The target is a bacterial biotin carboxylase, or possibly one domain of it.

Target sequence: MAHQVLAEMVANVLSVVAEPGATVAAGDIIVILESMKMEIPVLAEAGGILLDVKVRAGDVVQEGDILAVVA

Its binding site comprises strand residues M38, E39, I40, P41 and L43 and loop residues E8, M9, M36, K37 and E63, a mix of nonpolar and charged side chains.

The starting design is a 91-residue minibinder: SEIVDAVMLRLEIMMRRGTSSRVFAFRFGTLNIVIERLSDTRFSLTIIAEEDDEEYSDAALSEIARAVRARVERERPGYGLEATWRREPPQ

Predicted starting complex, target first:
Amino acid sequence: MAHQVLAEMVANVLSVVAEPGATVAAGDIIVILESMKMEIPVLAEAGGILLDVKVRAGDVVQEGDILAVVA
Amino acid sequence: SEIVDAVMLRLEIMMRRGTSSRVFAFRFGTLNIVIERLSDTRFSLTIIAEEDDEEYSDAALSEIARAVRARVERERPGYGLEATWRREPPQ
Repeated sequence: MAHQVLAEMVANVLSVVAEPGATVAAGDIIVILESMKMEIPVLAEAGGILLDVKVRAGDVVQEGDILAVVA
Repeated sequence: SEIVDAVMLRLEIMMRRGTSSRVFAFRFGTLNIVIERLSDTRFSLTIIAEEDDEEYSDAALSEIARAVRARVERERPGYGLEATWRREPPQ
């Protein structure tokens, strides 16, 4: 079952760490966000295939925006 | 301070979103910060510095923990926060 990885707050995308098509495990970093001087690693909740990454470094995201899809 | 503000912002988001927000970790400068929900109304804050960190003294780490605890007690009286710090070997 695919699931969406969502941004929990407004942030800038510092980097995209995982590549689409890669296998990820729970706890693997998918992207790193930055907000208010926090560097926030966004982790996979469960293992699977990273189907898509919806963001690129330099993007601004809002709470609820989809960052990635894992299945 | 900026770090106390950042921690409070994240705590308030976790309080608003409920049990789906159980653990949140981020880096602030040279510090790693871990916030964990212990219950509906209780949280744990751990401030982690490297053993060779030159930016934050033990006293500064203690003051951050104290300042966050004080703000939670003042601004969110129905909530509890266990705030600590420790050092870890550098990576």

On the binder's first helix, A6, L9 and I13 lie against the target's methionines, while E2 pairs with target K37, R10 with target E8, and R16 and R17 with target E63. On its first strand, F24, F26 and F28 cover target K37, M38 and I40, and R27 makes a backbone hydrogen bond to target E39.

All structures and changes in binding here come from computation, not measurement. Each design is compared with the parent sequence, the best one so far.

## Design 1: R10M

Does R to M at position 10 improve the binder's affinity for the target?

Result: Yes, predicted affinity improves. This first-helix position trades a salt bridge with target E8 for packing against target M9 and M38, and binder R17 takes over the bridge. A flexible nonpolar side chain probably suits these methionines better than a charged one. M10 is carried forward.

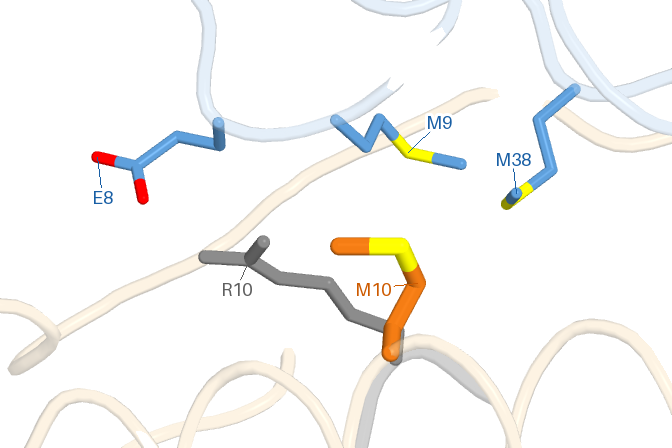
R10M beside target E8, M9 and M38, with the old side chain gray, the new one orange and target residues blue. Throughout, dashed lines are the polar contacts of just the one model drawn; a bond that most other predictions lack is treated as absent in the text.

## Design 2: L9F

Does L to F at position 9 help or harm binding?

Result: It helps predicted binding. From the first helix, leucine touches target M9 and M36, while phenylalanine also reaches M38. The broad ring likely offers more surface to the methionines, which often pack well against aromatic groups. F9 joins the parent sequence.

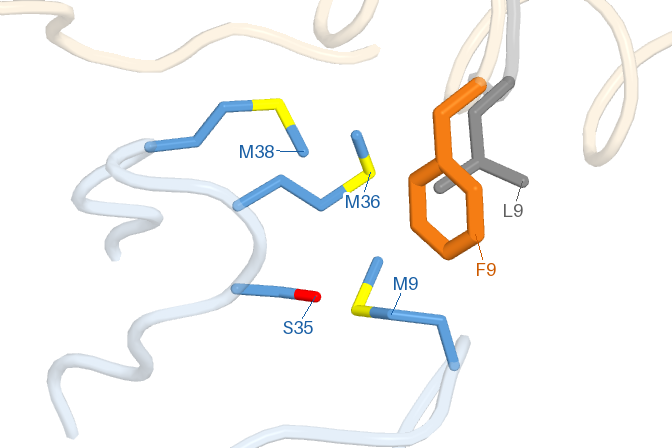
L9F with target M9, S35, M36 and M38.

## Design 3: T19R, S21G, V68L

How do T to R at position 19, S to G at position 21 and V to L at position 68 alter the interaction?

Result: The modelled interaction is enhanced, and all three are kept. These positions, in a loop, the first strand and the second helix respectively, make no lasting target contact before or after. Elsewhere, binder A6 gains target M36 and binder R22 pairs with target E8, while binder F9 and F28 lose target M38. The benefit may be indirect and cannot be assigned to one substitution.

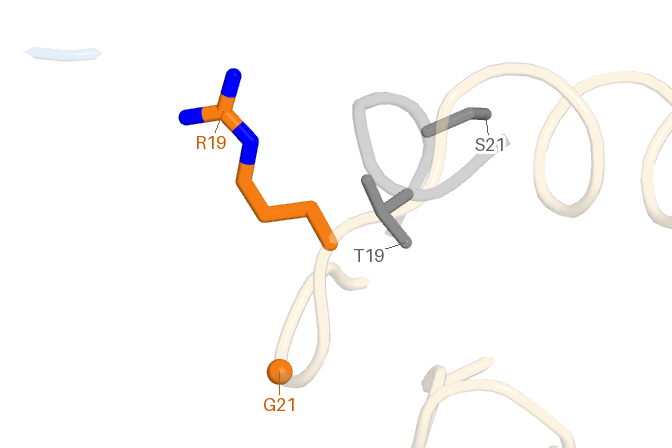
T19R and S21G, with no target residue near enough to draw.

## Design 4: F24M, A60D, G78I

Does affinity improve with F to M at position 24, A to D at position 60 and G to I at position 78?

Result: Yes, computed affinity rises, and all three enter the parent sequence. Strand position 24 gives up its contact with target E8, and the other two remain off the interface. Binder M10 gains target I40, but binder A6 leaves target M36, R16 loses its bridge to target E63, and R17 its hydrogen bond to the target's E8 backbone. These mixed changes do not readily explain the gain.

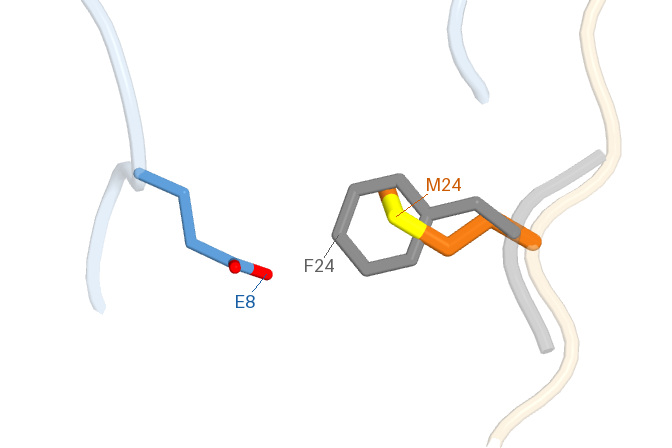
F24M near target E8.

## Design 5: E2D

Is E to D at position 2 good or bad for binding?

Result: Neither, really, as predicted binding is about the same. At the start of the first helix, the shorter aspartate keeps the salt bridge to target K37 but no longer packs against it, suggesting that this packing adds little. The parent sequence stands.

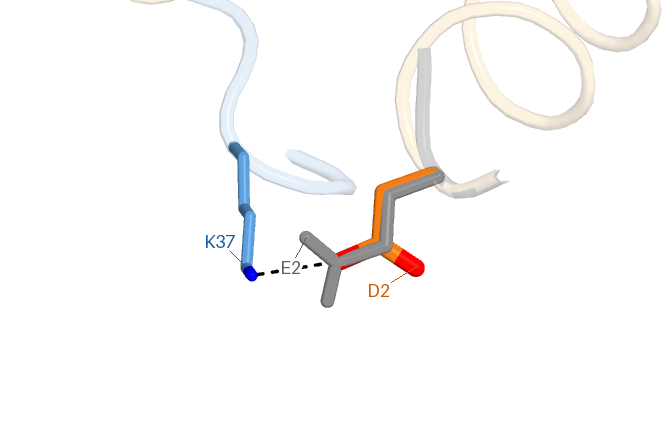
E2D beside target K37.

## Design 6: E2Y

How does E to Y at position 2 affect the interaction?

Result: It leaves the predicted interaction essentially unaltered. Tyrosine loses the salt bridge but lies against target M36 and K37, and binder A6 also gains M36. New packing may offset the lost charge pair, or the position may matter little. E2 stays.

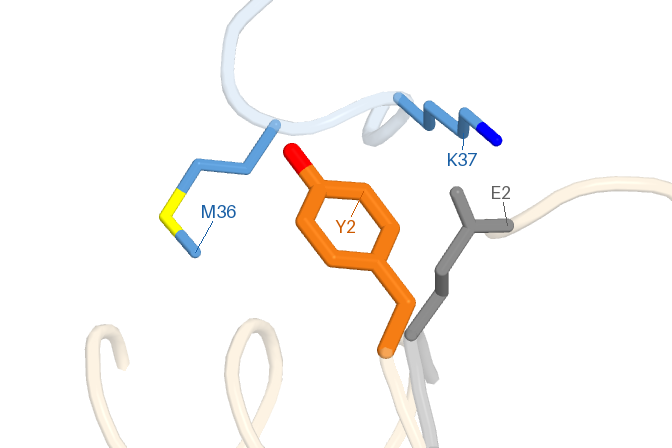
E2Y with target M36 and K37.

## Design 7: D5T, F26W, R27E

Do D to T at position 5, F to W at position 26 and R to E at position 27 improve affinity?

Result: No, predicted affinity drops sharply. In the parent sequence, D5 grazes target M36, F26 rests on target M38 and I40, and R27 bonds to the target's E39 backbone. The variant cannot be placed reliably on the target, so there are no new contacts to explain the loss. Crowding by tryptophan or repulsion between E27 and target E39 is conceivable. None is kept.

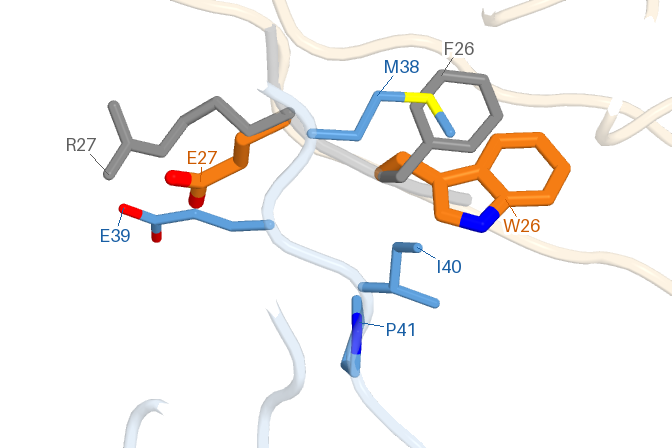
F26W and R27E with target M38, E39, I40 and P41.

## Design 8: F9L

Does F to L at position 9 help or harm binding?

Result: It harms computed binding. Both side chains touch target M9 and M36. Binder A6 gains target M36, R16 regains target E63, and R17 switches from target E63 to E8. Together with design 2, this suggests that the ring fits the methionines better even when its partners are the same. F9 remains.

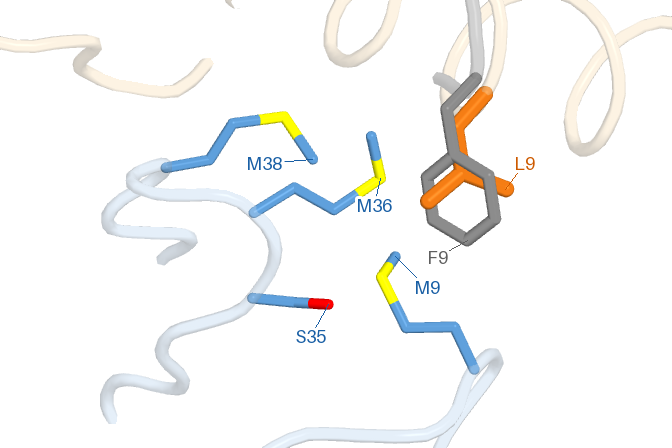
F9L among target M9, S35, M36 and M38.

## Design 9: R17E, F26Y

What do R to E at position 17 and F to Y at position 26 do to the interaction?

Result: The predicted interaction is greatly diminished. On the helix, position 17 loses its packing and salt bridge with target E63 and puts a negative charge near target E8. On the strand, tyrosine preserves the contacts with target M38 and I40. Charge repulsion is the more apparent explanation, though the added hydroxyl could contribute. Both are discarded.

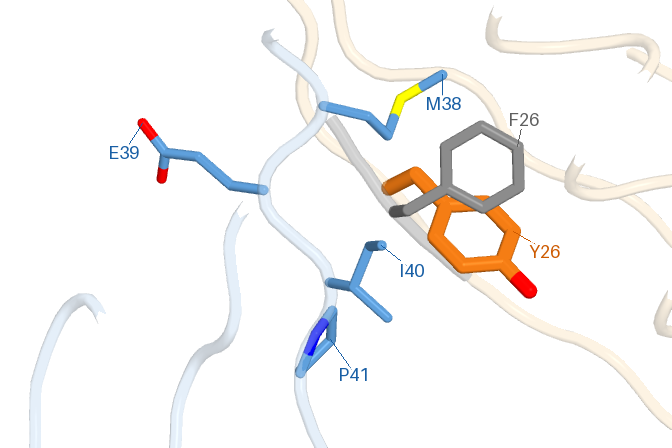
F26Y with target M38, E39, I40 and P41.

## Design 10: E2Y, F26V

Is affinity improved by E to Y at position 2 with F to V at position 26?

Result: No, expected affinity is steady. Y2 again lies against target M36 and K37, while the smaller V26 keeps target I40 and loses M38. Binder F28 picks up target M38, perhaps compensating, and binder A6 gains target M36. A ring at position 26 seems dispensable in this setting. The parent sequence is unchanged.

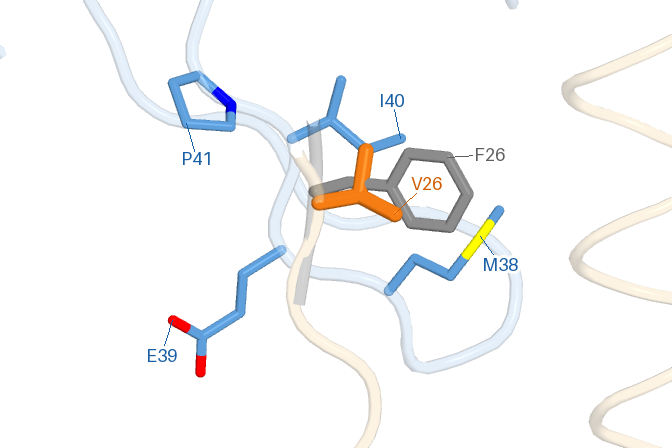
F26V beside target M38, E39, I40 and P41.

## Design 11: A6V, F9I, R27Y

Do A to V at position 6, F to I at position 9 and R to Y at position 27 help or harm binding?

Result: They harm predicted binding severely, and none is kept. V6 still touches target M38, and Y27 retains the backbone bond while adding contacts with target E39 and P41. However, I9 loses target M9, and binder M10 loses target I40. Two beta-branched residues may fit this helix poorly, although no substitution is tested alone.

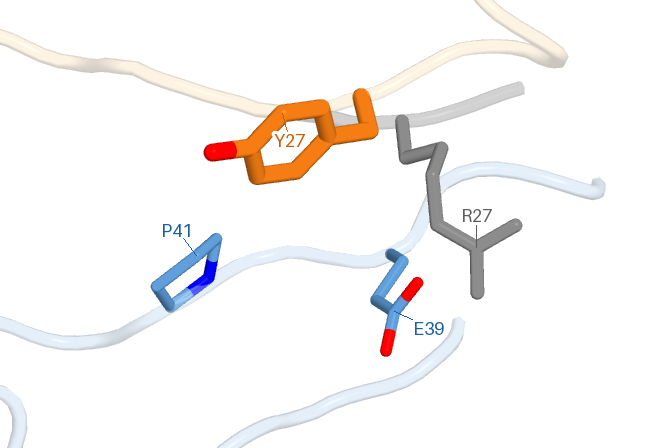
R27Y with target E39 and P41.

## Design 12: A25P, G80R

How do A to P at position 25 and G to R at position 80 alter the interaction?

Result: The computed interaction is enhanced. On the first strand, A25 only brushes target P41, whereas proline packs against target L43. Position 80, on the fourth strand, stays off the interface. Binder A6 gains target M36, and R17 moves from target E63 to E8. The added nonpolar contact is a plausible cause, but the substitutions cannot be separated. Both are carried forward.

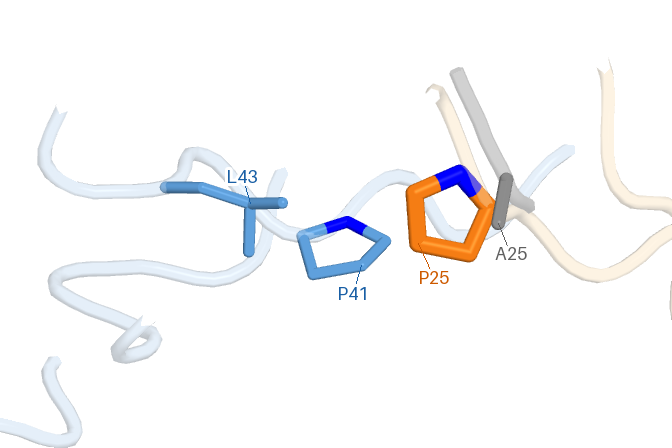
A25P near target P41 and L43.

## Design 13: M10F, R22P, M24L

Does affinity improve with M to F at position 10, R to P at position 22 and M to L at position 24?

Result: No, modelled affinity falls steeply. F10 keeps target M9, M38 and I40, but P22 loses the salt bridge to target E8. L24 reaches target I29, P41 and L43, while binder P25 loses L43 and binder A6 loses target M38. The missing charge pair or a shifted strand could be responsible. The parent sequence stands.

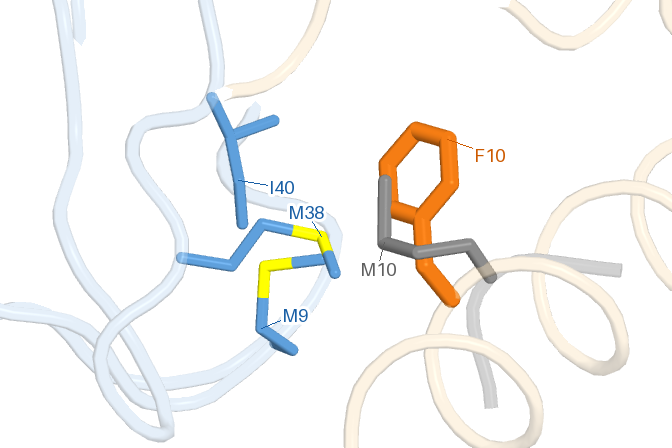
M10F with target M9, M38 and I40.

## Design 14: A6M

Does A to M at position 6 help or hurt binding?

Result: It hurts predicted binding. Methionine touches the same target residues as alanine, M36 and M38. The helix probably sits close to the target here, leaving little room for a longer side chain. A6 is retained.

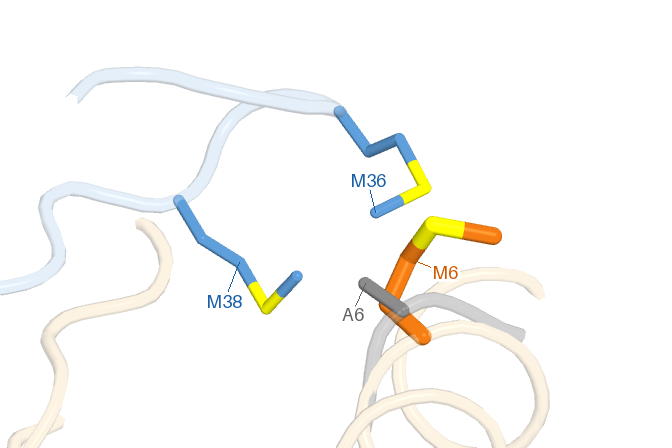
A6M beside target M36 and M38.

## Design 15: P25F, F26M

How does the interaction respond to P to F at position 25 and F to M at position 26?

Result: The predicted interaction is diminished. F25 touches target P41 as well as L43, but M26 holds only target M38 and loses I40. Binder I13 leaves target E8, and R17 returns from E8 to target E63. Losing I40 may matter, since the tolerated valine of design 10 keeps it, but removing the proline could matter too. Neither is adopted.

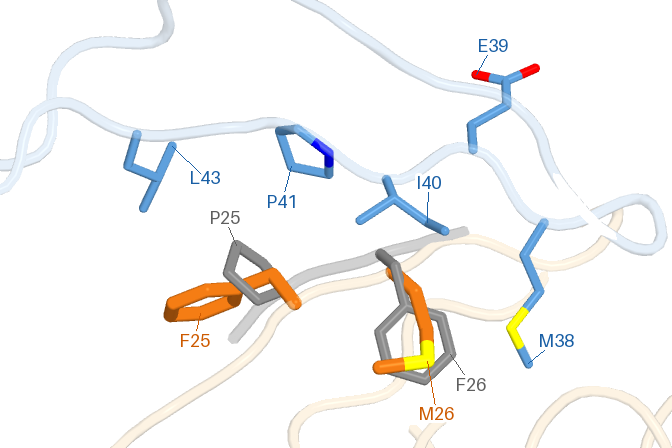
P25F and F26M with target M38, I40, P41 and L43.

## Design 16: D5Y

Does D to Y at position 5 improve affinity?

Result: No, computed affinity drops a long way. On the first helix, aspartate only skims target M36, and tyrosine finds no stable partner. Binder A6 also loses target M36, but such small contact changes do not explain so large a decline. D5 stays.

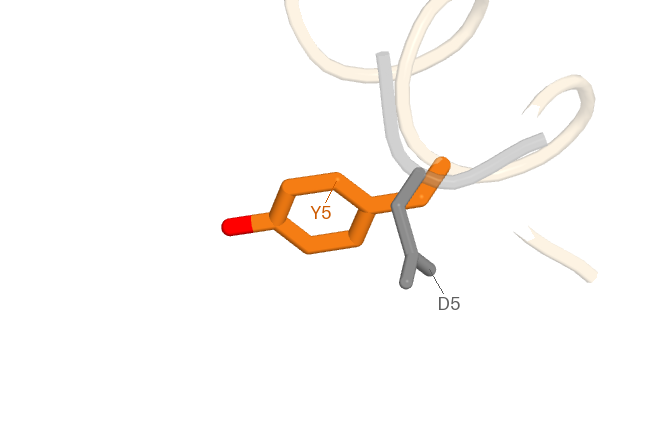
D5Y, with no target residue close enough to show.

## Design 17: E63R, R76F, E82R

Do the binder substitutions E to R at position 63, R to F at position 76 and E to R at position 82 help or harm binding?

Result: Neither, by the prediction. These positions, in the second helix, a loop and the fourth strand, have no persistent target contact in either form, which likely explains the indifference. Binder R17 exchanges target E8 for target E63. The parent sequence is retained.

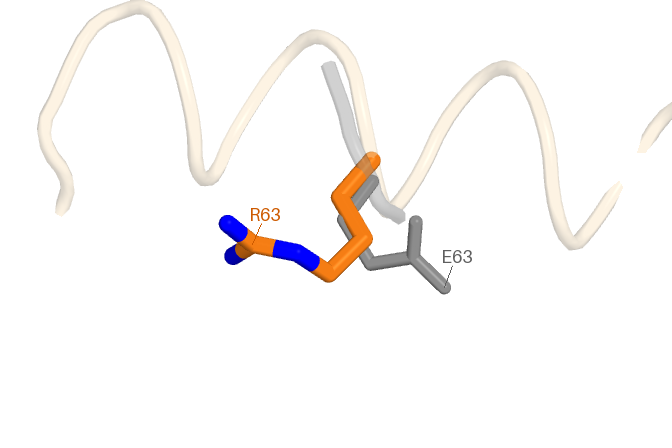
Binder substitution E63R, with no target residue within drawing range.

## Design 18: F9L, M10I, D60A

How do F to L at position 9, M to I at position 10 and D to A at position 60 alter the interaction?

Result: The modelled interaction is much diminished. L9 keeps only target M36 and I10 only target M38, so both lose target M9, and position 10 also loses target I40. Binder A6 leaves target M36, and R17 loses its bridge to target E8. Position 60 is off the interface, so thinner packing by the first helix is the likeliest cause. None is kept.

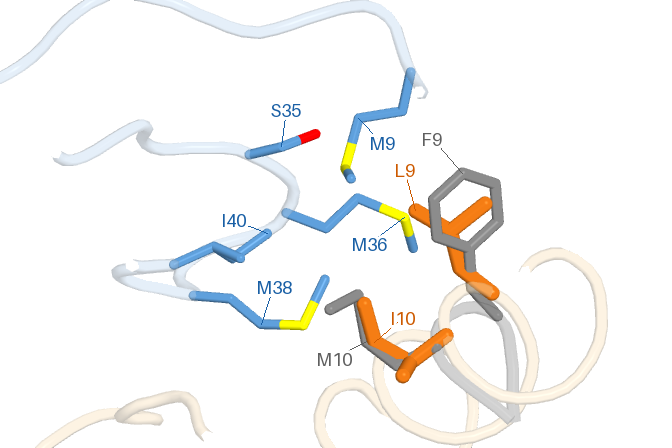
F9L and M10I with target M9, M36, M38 and I40.

## The final design

Design 12 is the best overall, with a confidently modelled interface and far better predicted binding than the start. It carries L9F, R10M, T19R, S21G, F24M, A25P, A60D, V68L, G78I and G80R.

Final sequence: SEIVDAVMFMLEIMMRRGRSGRVMPFRFGTLNIVIERLSDTRFSLTIIAEEDDEEYSDADLSEIARALRARVERERPIYRLEATWRREPPQ

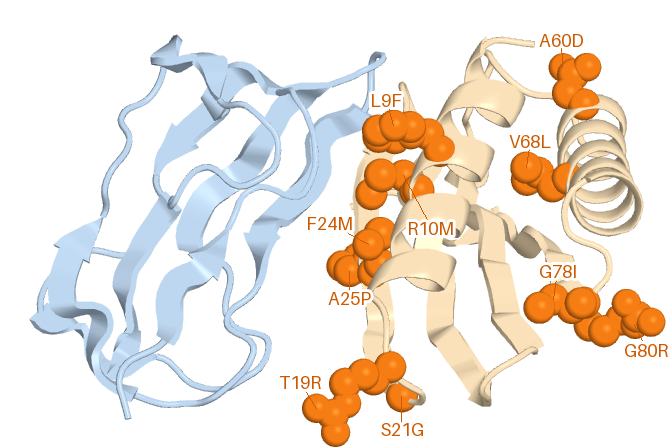
The final complex, with the target pale blue, the binder pale orange and side chains that differ from the start as orange spheres.

## What this target wants

The predictions favor a nonpolar helix face over target M9, M36, M38 and I40. The clearest evidence, from single substitutions, supports a small alanine at binder position 6, an aromatic phenylalanine at 9 and a flexible methionine at 10. Binder I13 extends this face. Around it, binder arginines 16, 17 and 22 complement target E8 and E63, while position 2 accepts either an acid or tyrosine beside target K37.

Along the binder's strand, the favored arrangement has proline at 25 against target L43, a nonpolar residue at 26 reaching target I40, a backbone hydrogen bond from 27 to target E39, and phenylalanine at 28 over target K37 and M38. These preferences are less certain, resting on modelled contacts and combined substitutions.

The predictions argue against tyrosine at binder position 5, methionine at 6 and leucine at 9. More tentatively, they disfavor beta-branched residues at 6, 9 and 10, proline at 22, and negative charges near the target's glutamates.